The target is a Dabb family protein from Nitriliruptor, and the sequence used may be just one domain of it.

Target sequence: MIRHLVFFTARDPADLPTMRATFATLAAIPGVRGFEVGVNTRSDERTDDEPDLVVHAVLDDADALAAYKAHPIYQRSIAVVRPLRELRVAVDYEVDAPAPPPPTPPPPAS

The site is a helical surface of mostly small or nonpolar side chains, with some charged ones among them. A 93-residue minibinder covers it with its first two helices.

Starting binder: GEEEKRKRYKERAKALAELLREIASLDEEKAKKILEEMAFDLAAAFGGVSRFYKAYLASKDGSVDEIVNRFVKFLEEYATDPNLDYRIREFAQ

Folding the sequences together gives this model.
Amino acid sequence: MIRHLVFFTARDPADLPTMRATFATLAAIPGVRGFEVGVNTRSDERTDDEPDLVVHAVLDDADALAAYKAHPIYQRSIAVVRPLRELRVAVDYEVDAPAPPPPTPPPPAS
Amino acid sequence: GEEEKRKRYKERAKALAELLREIASLDEEKAKKILEEMAFDLAAAFGGVSRFYKAYLASKDGSVDEIVNRFVKFLEEYATDPNLDYRIREFAQ
Repeated sequence: MIRHLVFFTARDPADLPTMRATFATLAAIPGVRGFEVGVNTRSDERTDDEPDLVVHAVLDDADALAAYKAHPIYQRSIAVVRPLRELRVAVDYEVDAPAPPPPTPPPPAS
Repeated sequence: GEEEKRKRYKERAKALAELLREIASLDEEKAKKILEEMAFDLAAAFGGVSRFYKAYLASKDGSVDEIVNRFVKFLEEYATDPNLDYRIREFAQ
């Protein structure tokens, strides 16, 4: 399986909600096995060079990643985000196919 | 200046409208879920209940095409609103 991670900063922080809304649409692309948009909590106390957002997609293989990037939703999402973003750094890496996830644990007693 | 700012908002509105048309081609349940998420995130950007979320609420029981048309109409109004900076500053404070 491939983990496709893309890190972004916004040119203007007021555009972060638009970027998040746009990235959320990527979950609808066929073949996405897992998807998350994360907001950097900045817990490491660095303020420069740190991304604002991470987009995390899980795809079966290189062919699935290529199809994801070629999808009209992906292409239109780039057109929305490109003028809004400053930093874009992408990381793709392979992992073995994981076992099925365990059932969701029951909520805590209190 | 002001002309450059209006040009940027018009370009953003066009790009978002094209994305919304792709979302409208999905099955109805998937498209409505995504449109609700977009409306919620964009409402947060504009200081609470916004024209995006109001447009979603007014059309959520209708078709996907109706929801998309209301979003596109709002994007066009937003891009041409002469008081854009006033509304942003008011909600940002």

All structures and binding effects described here are computational predictions, not measurements. Each trial mutates the reference, meaning the best design so far, and is compared with it.

## Trial 1: Ala15Met

Ala15Met is expected to give a weaker binder. In the reference, this first-helix alanine lies against the target's Ala79 and Val80. The mutant has no reliable pose, but methionine may be too long for such a close approach.

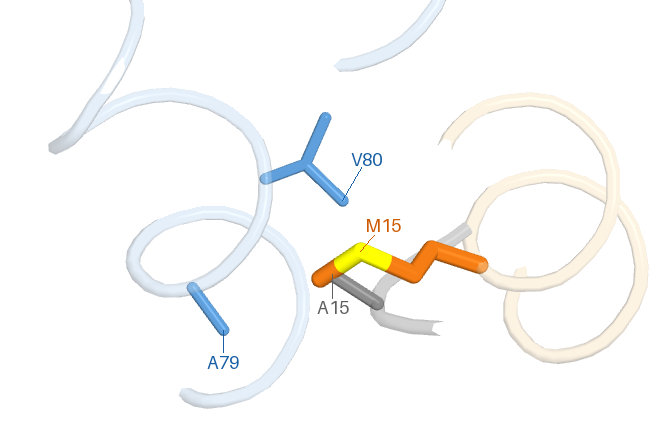
Ala15Met beside target Ala79 and Val80, with the old side chain gray, the new one orange and target residues blue. These views use one predicted model apiece and draw its polar contacts as dashes; some don't hold up in repeat predictions, and the text doesn't count them.

## Trial 2: Ala15Leu/Leu26Glu/Ala44Lys

With Ala15Leu/Leu26Glu/Ala44Lys, predicted affinity decreases. Binder Ala44 has no steady contact to lose, but position 15 again grows, and loop residue Leu26, which rests on target Ile73, becomes charged. Either could contribute, though the complex is too uncertain to tell.

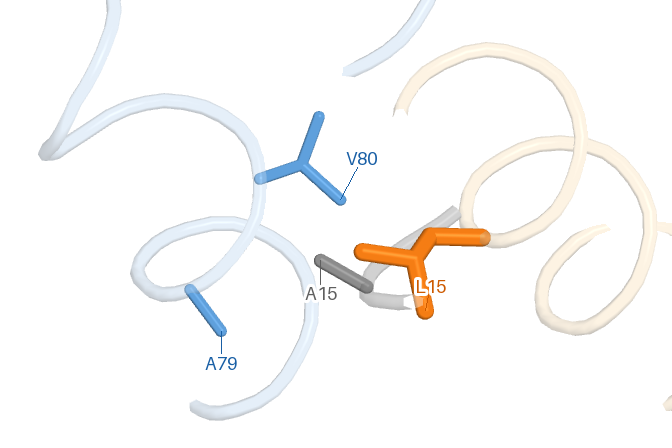
Ala15Leu near target Ala79 and Val80.

## Trial 3: Leu16Lys/Leu19Tyr/Asp41Tyr

Leu16Lys/Leu19Tyr/Asp41Tyr scores far below the reference and yields no dependable pose. Binder Leu19 normally nestles among target Thr22, Thr25, Ile73, Arg76 and Val80, while Leu16 meets Val80 and Asp41 meets Ala21. A charge and two bulky rings probably fit these surfaces poorly.

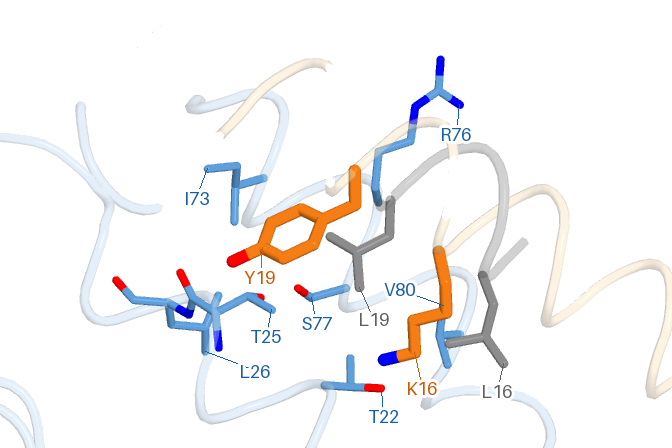
Leu19Tyr and Leu16Lys overlaid on the reference pose, near target Thr22, Thr25, Ile73, Arg76 and Val80.

## Trial 4: Glu22Trp

Glu22Trp makes the modelled interaction much weaker. The binder's glutamate lies against target Pro72. Tryptophan can stack well on proline, but no convincing pose emerges here, perhaps because its rigid rings lack room.

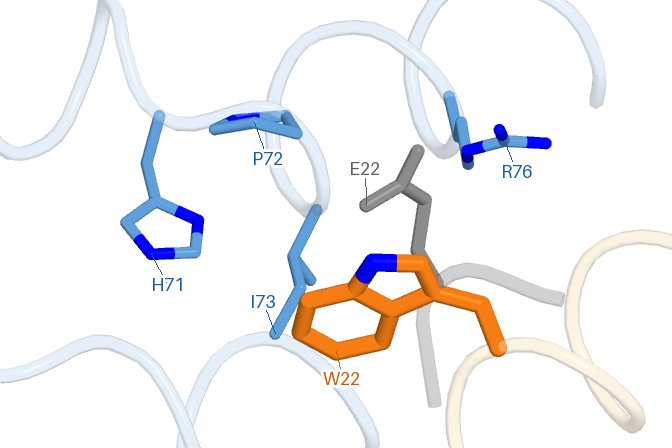
Glu22Trp with target His71, Pro72, Ile73 and Arg76.

## Trial 5: Arg12Asn/Glu18Thr/Leu19Arg

Arg12Asn/Glu18Thr/Leu19Arg is predicted to be very damaging. It removes the binder's side of two salt bridges, Arg12 to target Asp15 and Glu18 to target Arg76, and puts a positive charge at the central position 19. The binder is no longer placed with confidence, and any of the three could be responsible.

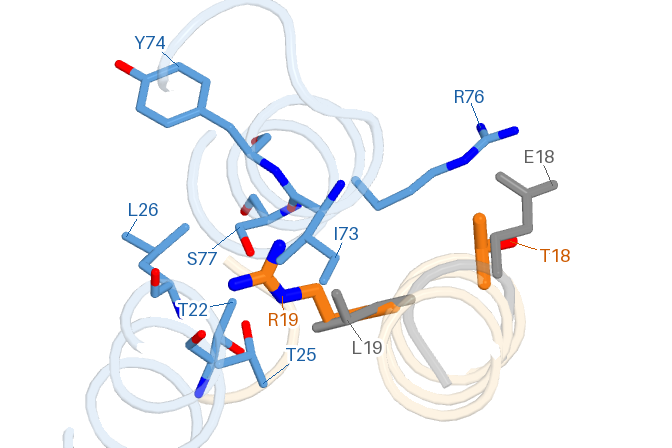
Leu19Arg and Glu18Thr superimposed on the reference pose, near target Thr22, Thr25, Ile73 and Arg76.

## Trial 6: Ala15Gln/Glu18Asp/Ile23Tyr

Predicted affinity falls sharply with Ala15Gln/Glu18Asp/Ile23Tyr. The pose is uncertain, but the shorter aspartate may struggle to reach target Arg76. Glutamine adds bulk at position 15, and tyrosine may crowd the spot where binder Ile23 meets target Thr25 and Ile73.

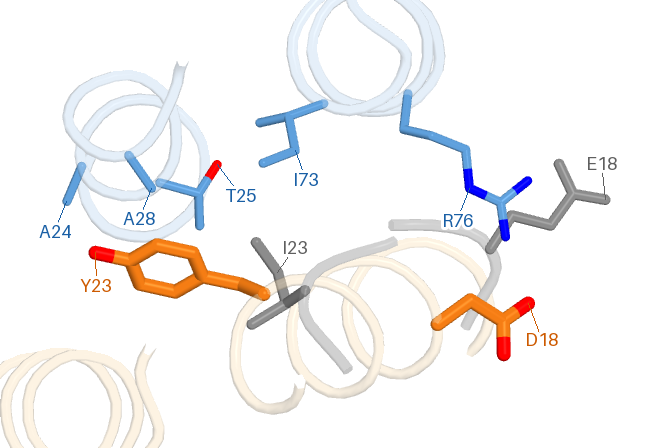
Ile23Tyr and Glu18Asp near target Thr25, Ile73 and Arg76.

## Trial 7: Ile23Leu

Ile23Leu is predicted to be tolerated, scoring about level with the reference. Leucine gives up target Thr25 and Ile73 and only grazes Ala28. Binder Leu19 also loses target Thr22 and Thr25, and Ala15 loses Ala79.

In exchange, binder Glu22 gains a salt bridge to target Arg76, Leu26 reaches Ala28 and Ile34 reaches Ala24. Gains and losses seem to cancel, and the mutation is not kept.

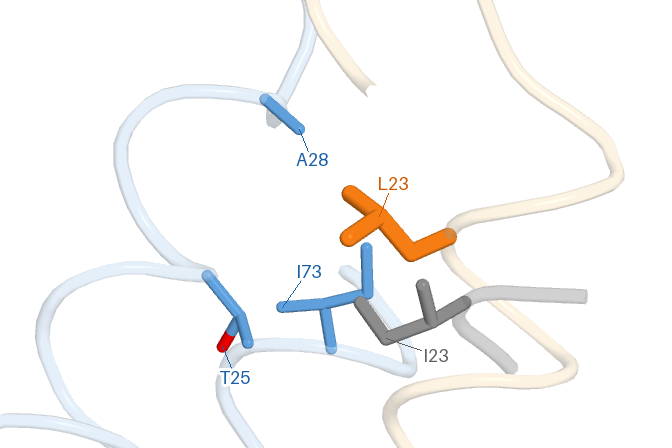
Ile23Leu with target Thr25, Ala28 and Ile73.

## Trial 8: Arg12Glu/Glu22Gln/Leu26Gln

Arg12Glu/Glu22Gln/Leu26Gln is expected to be a much weaker binder, and its placement is unresolved. Binder Arg12 pairs with target Asp15 and leans on Leu84, so reversing its charge plausibly turns attraction into repulsion. The glutamines also remove a charge beside target Pro72 and a nonpolar partner for Ile73.

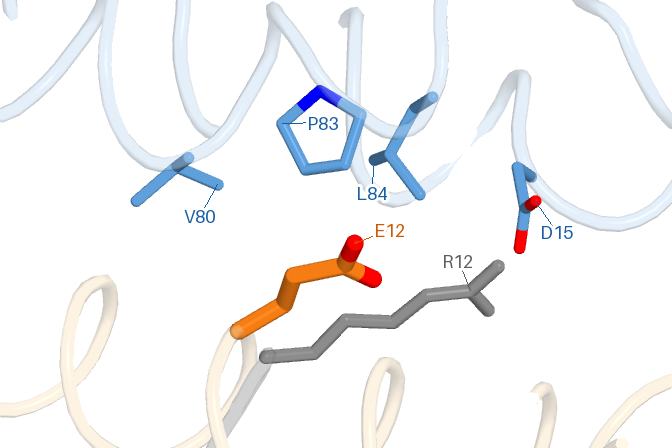
Arg12Glu near target Asp15, Val80, Pro83 and Leu84.

## Trial 9: Leu19Glu

With Leu19Glu alone, the modelled interaction gets far weaker and no trustworthy pose remains. Target Arg76 might seem a good partner for glutamate, but the leucine also fits against Thr22, Thr25, Ile73 and Val80. Losing that packing and burying a charge likely outweigh any attraction.

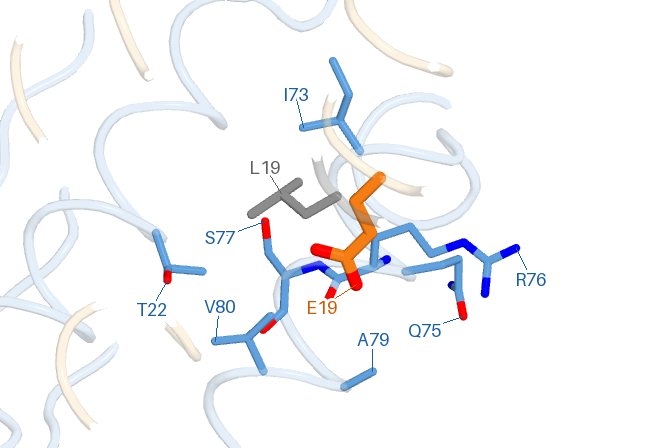
Leu19Glu laid onto the reference pose, near target Thr22, Ile73, Arg76 and Val80.

## Trial 10: Asp41Glu

Asp41Glu increases predicted affinity. On the binder's second helix, aspartate touches only target Ala21. Glutamate keeps that contact, lies along Arg20 and forms a salt bridge with it, so one extra methylene apparently supplies the needed reach. Binder Glu37 also picks up target Ala24, while Ala15 loses Ala79. This design becomes the reference.

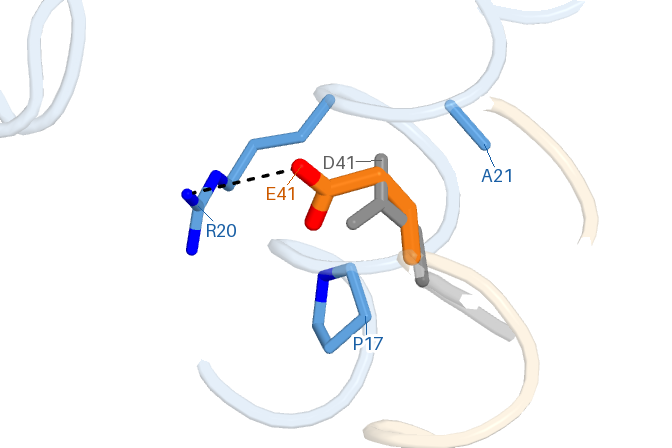
Asp41Glu with target Pro17, Arg20 and Ala21.

## Trial 11: Ile23Leu/Leu26Met/Lys33Ala

Ile23Leu/Leu26Met/Lys33Ala scores far below the new reference, without a credible pose. Binder Lys33 has no steady target contact, and Ile23Leu alone was neutral in the starting design. Changing positions 23 and 26 together may disturb their shared grip on target Ile73.

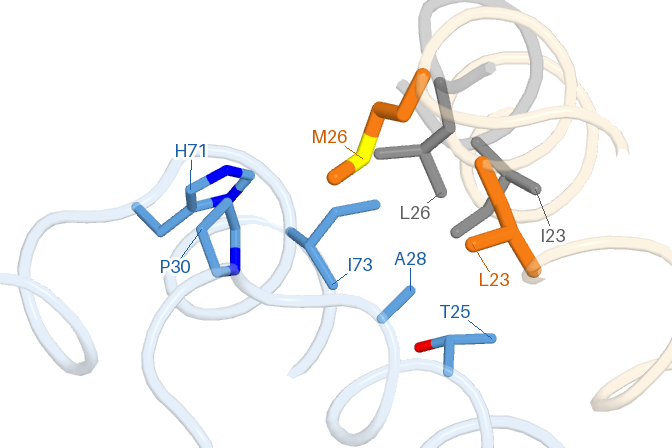
Ile23Leu and Leu26Met near target Thr25, Ala28 and Ile73.

## Trial 12: Leu16His/Leu26Asn/Glu37Pro

Leu16His/Leu26Asn/Glu37Pro is predicted to be highly damaging. Polar groups replace the leucines that cover target Val80 and Ile73, and proline may distort the second helix where binder Glu37 meets target Ala24. These remain possibilities, since no firm pose is found.

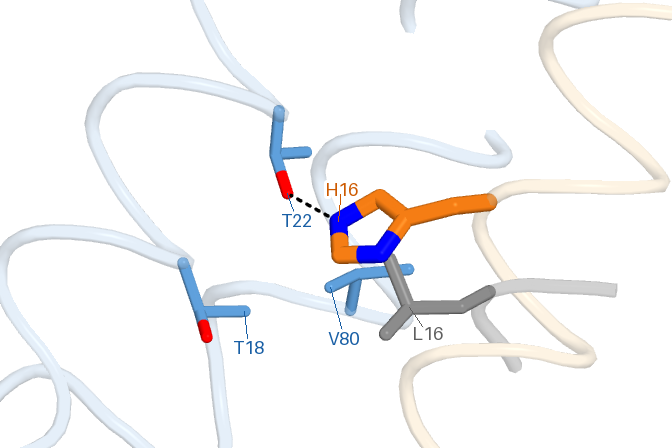
Leu16His near target Thr18, Thr22 and Val80.

## Trial 13: Ala44Lys/Phe46Tyr/Ala92Asn

Ala44Lys/Phe46Tyr/Ala92Asn is expected to be a much stronger binder. None of the replaced residues has a steady target contact. Lys44 now rests against target Pro17, despite the like charge of nearby Arg20. In the binder's loops, Tyr46 just brushes target Thr18 and Asn92 makes no lasting contact. Binder Glu37 loses target Ala24, and Ala45 loses Pro17.

These modest shifts do not explain so large a gain, and no single mutation can be credited. All three join Asp41Glu in the reference.

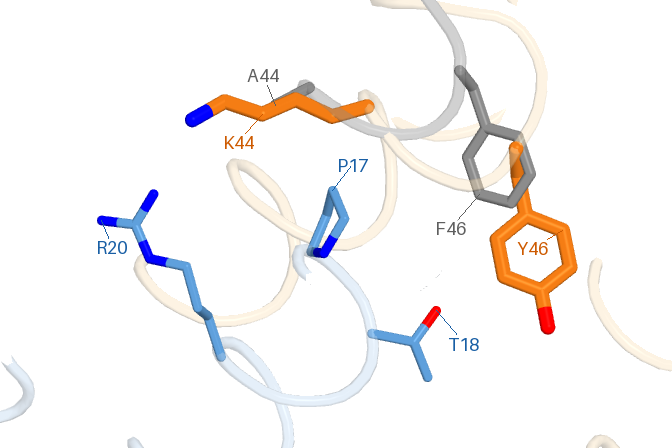
Ala44Lys and Phe46Tyr with target Pro17, Thr18 and Arg20.

## Trial 14: Ile23Leu/Glu36Lys/Val49Ala

Ile23Leu/Glu36Lys/Val49Ala causes a large drop in predicted affinity. Leu23 holds target Thr25 but lets go of Ile73, while binder positions 36 and 49 have no steady contact before or after. Ile23Leu also lost Ile73 when it was tolerated, so the contacts alone do not account for this result.

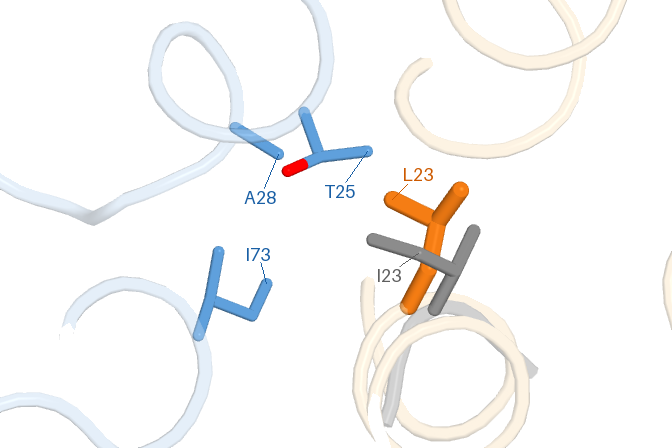
Ile23Leu near target Thr25, Ala28 and Ile73.

## Trial 15: Tyr9Asn/Met38Tyr/Glu41Arg

The modelled interaction gets much weaker with Tyr9Asn/Met38Tyr/Glu41Arg. Arg41 still touches target Ala21, but a like-charge encounter replaces the salt bridge to Arg20. Tyr38 keeps Ala21 and loses Thr25, and Asn9 drops a faint contact with Asp15.

Binder Leu19 also slips off target Thr22 and Thr25, and Ile23 off Ile73. New contacts from binder Arg12, Leu19 and Ala45 to Leu84, Val80 and Pro17, respectively, apparently fail to compensate. Both repulsion and disturbed packing may contribute.

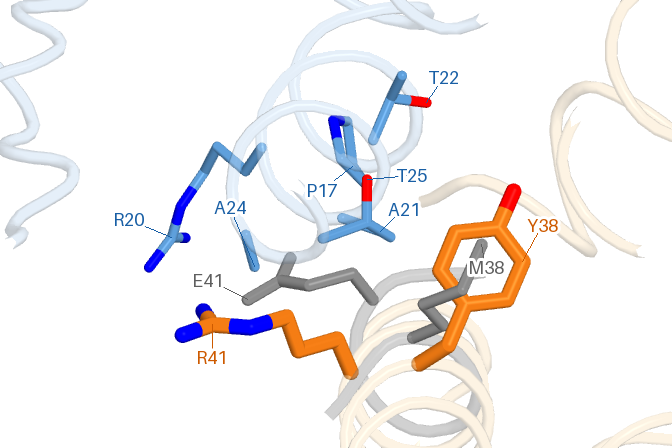
Glu41Arg and Met38Tyr near target Arg20, Ala21 and Thr25.

## Trial 16: Ala15Leu/Leu19Asp/Ile34Thr

Ala15Leu/Leu19Asp/Ile34Thr is expected to bind far more weakly, and the complex cannot be modelled reliably. It enlarges binder position 15 beside target Val80, charges position 19, and puts a smaller, polar residue against target Thr25 and Ala28. Given the result for Leu19Glu, the aspartate is a likely contributor.

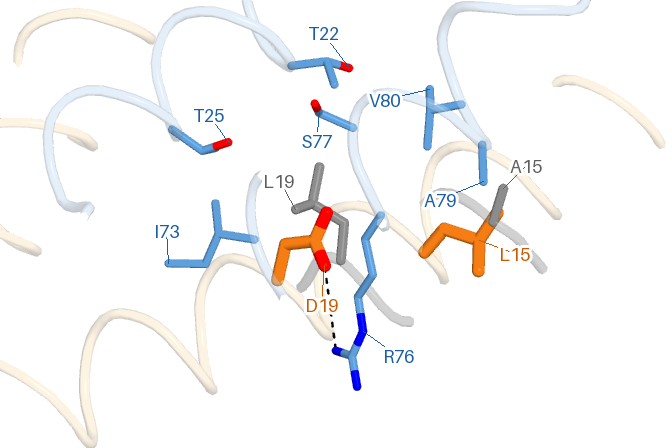
Leu19Asp and Ala15Leu near target Thr22, Thr25, Ile73, Arg76 and Val80.

## Trial 17: Leu26Met

Leu26Met scores below the reference. Methionine touches target Ala28 and Ile73 just as leucine does, and binder Glu37 even regains Ala24. The contacts leave the decline unexplained, though a more flexible side chain may fit less snugly.

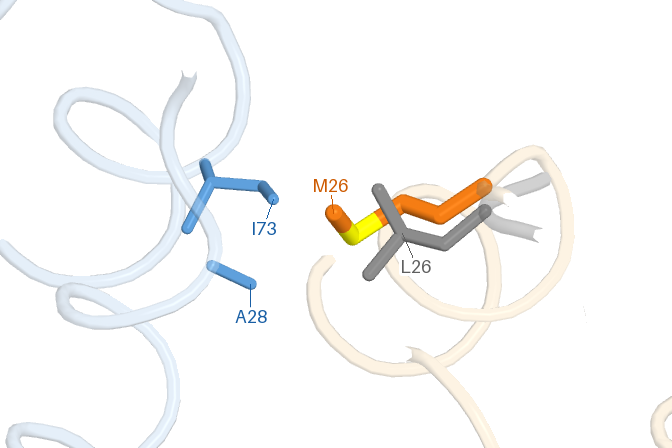
Leu26Met with target Ala28 and Ile73.

## The resulting design

The best design is that of trial 13, carrying Asp41Glu/Ala44Lys/Phe46Tyr/Ala92Asn. It scores far above the start, and its interface is predicted with confidence.

Final binder: GEEEKRKRYKERAKALAELLREIASLDEEKAKKILEEMAFELAKAYGGVSRFYKAYLASKDGSVDEIVNRFVKFLEEYATDPNLDYRIREFNQ

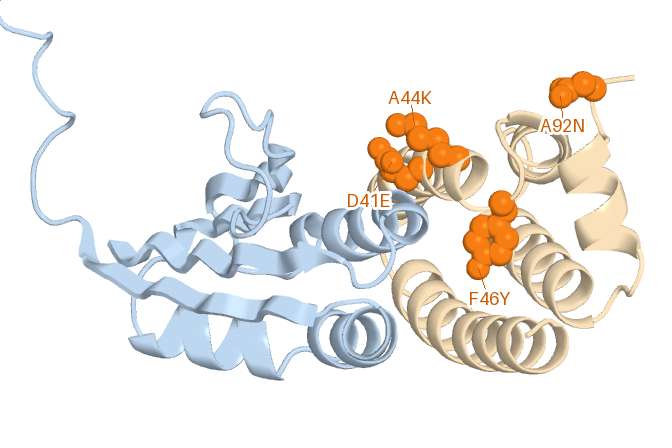
The whole final complex, with the target pale blue, the binder pale orange and side chains that differ from the start as orange spheres.

## What the target wants

The predictions favor an aliphatic centre, with binder Leu19 among target Thr22, Thr25, Ile73 and Arg76. Around it, Ala15 and Leu16 cover target Val80, Ile23 and Leu26 cover Ile73, and Ile34, Met38 and Leu42 line the stretch from Thr18 to Ala28. Position 15 does best small, and position 26 prefers leucine to methionine.

At the edges, the models favor complementary charges with enough reach: binder Arg12 for target Asp15, Glu18 for Arg76 and Glu41 for Arg20. Only the last is supported by a single mutation. Lys44, Tyr46 and Asn92 are predicted to be advantageous as a set.

The predictions argue against a charge at binder position 19 and tryptophan at 22. Less directly, from combined mutations, they also discourage polar or aromatic replacements in the aliphatic patch and like charges at the three salt bridges.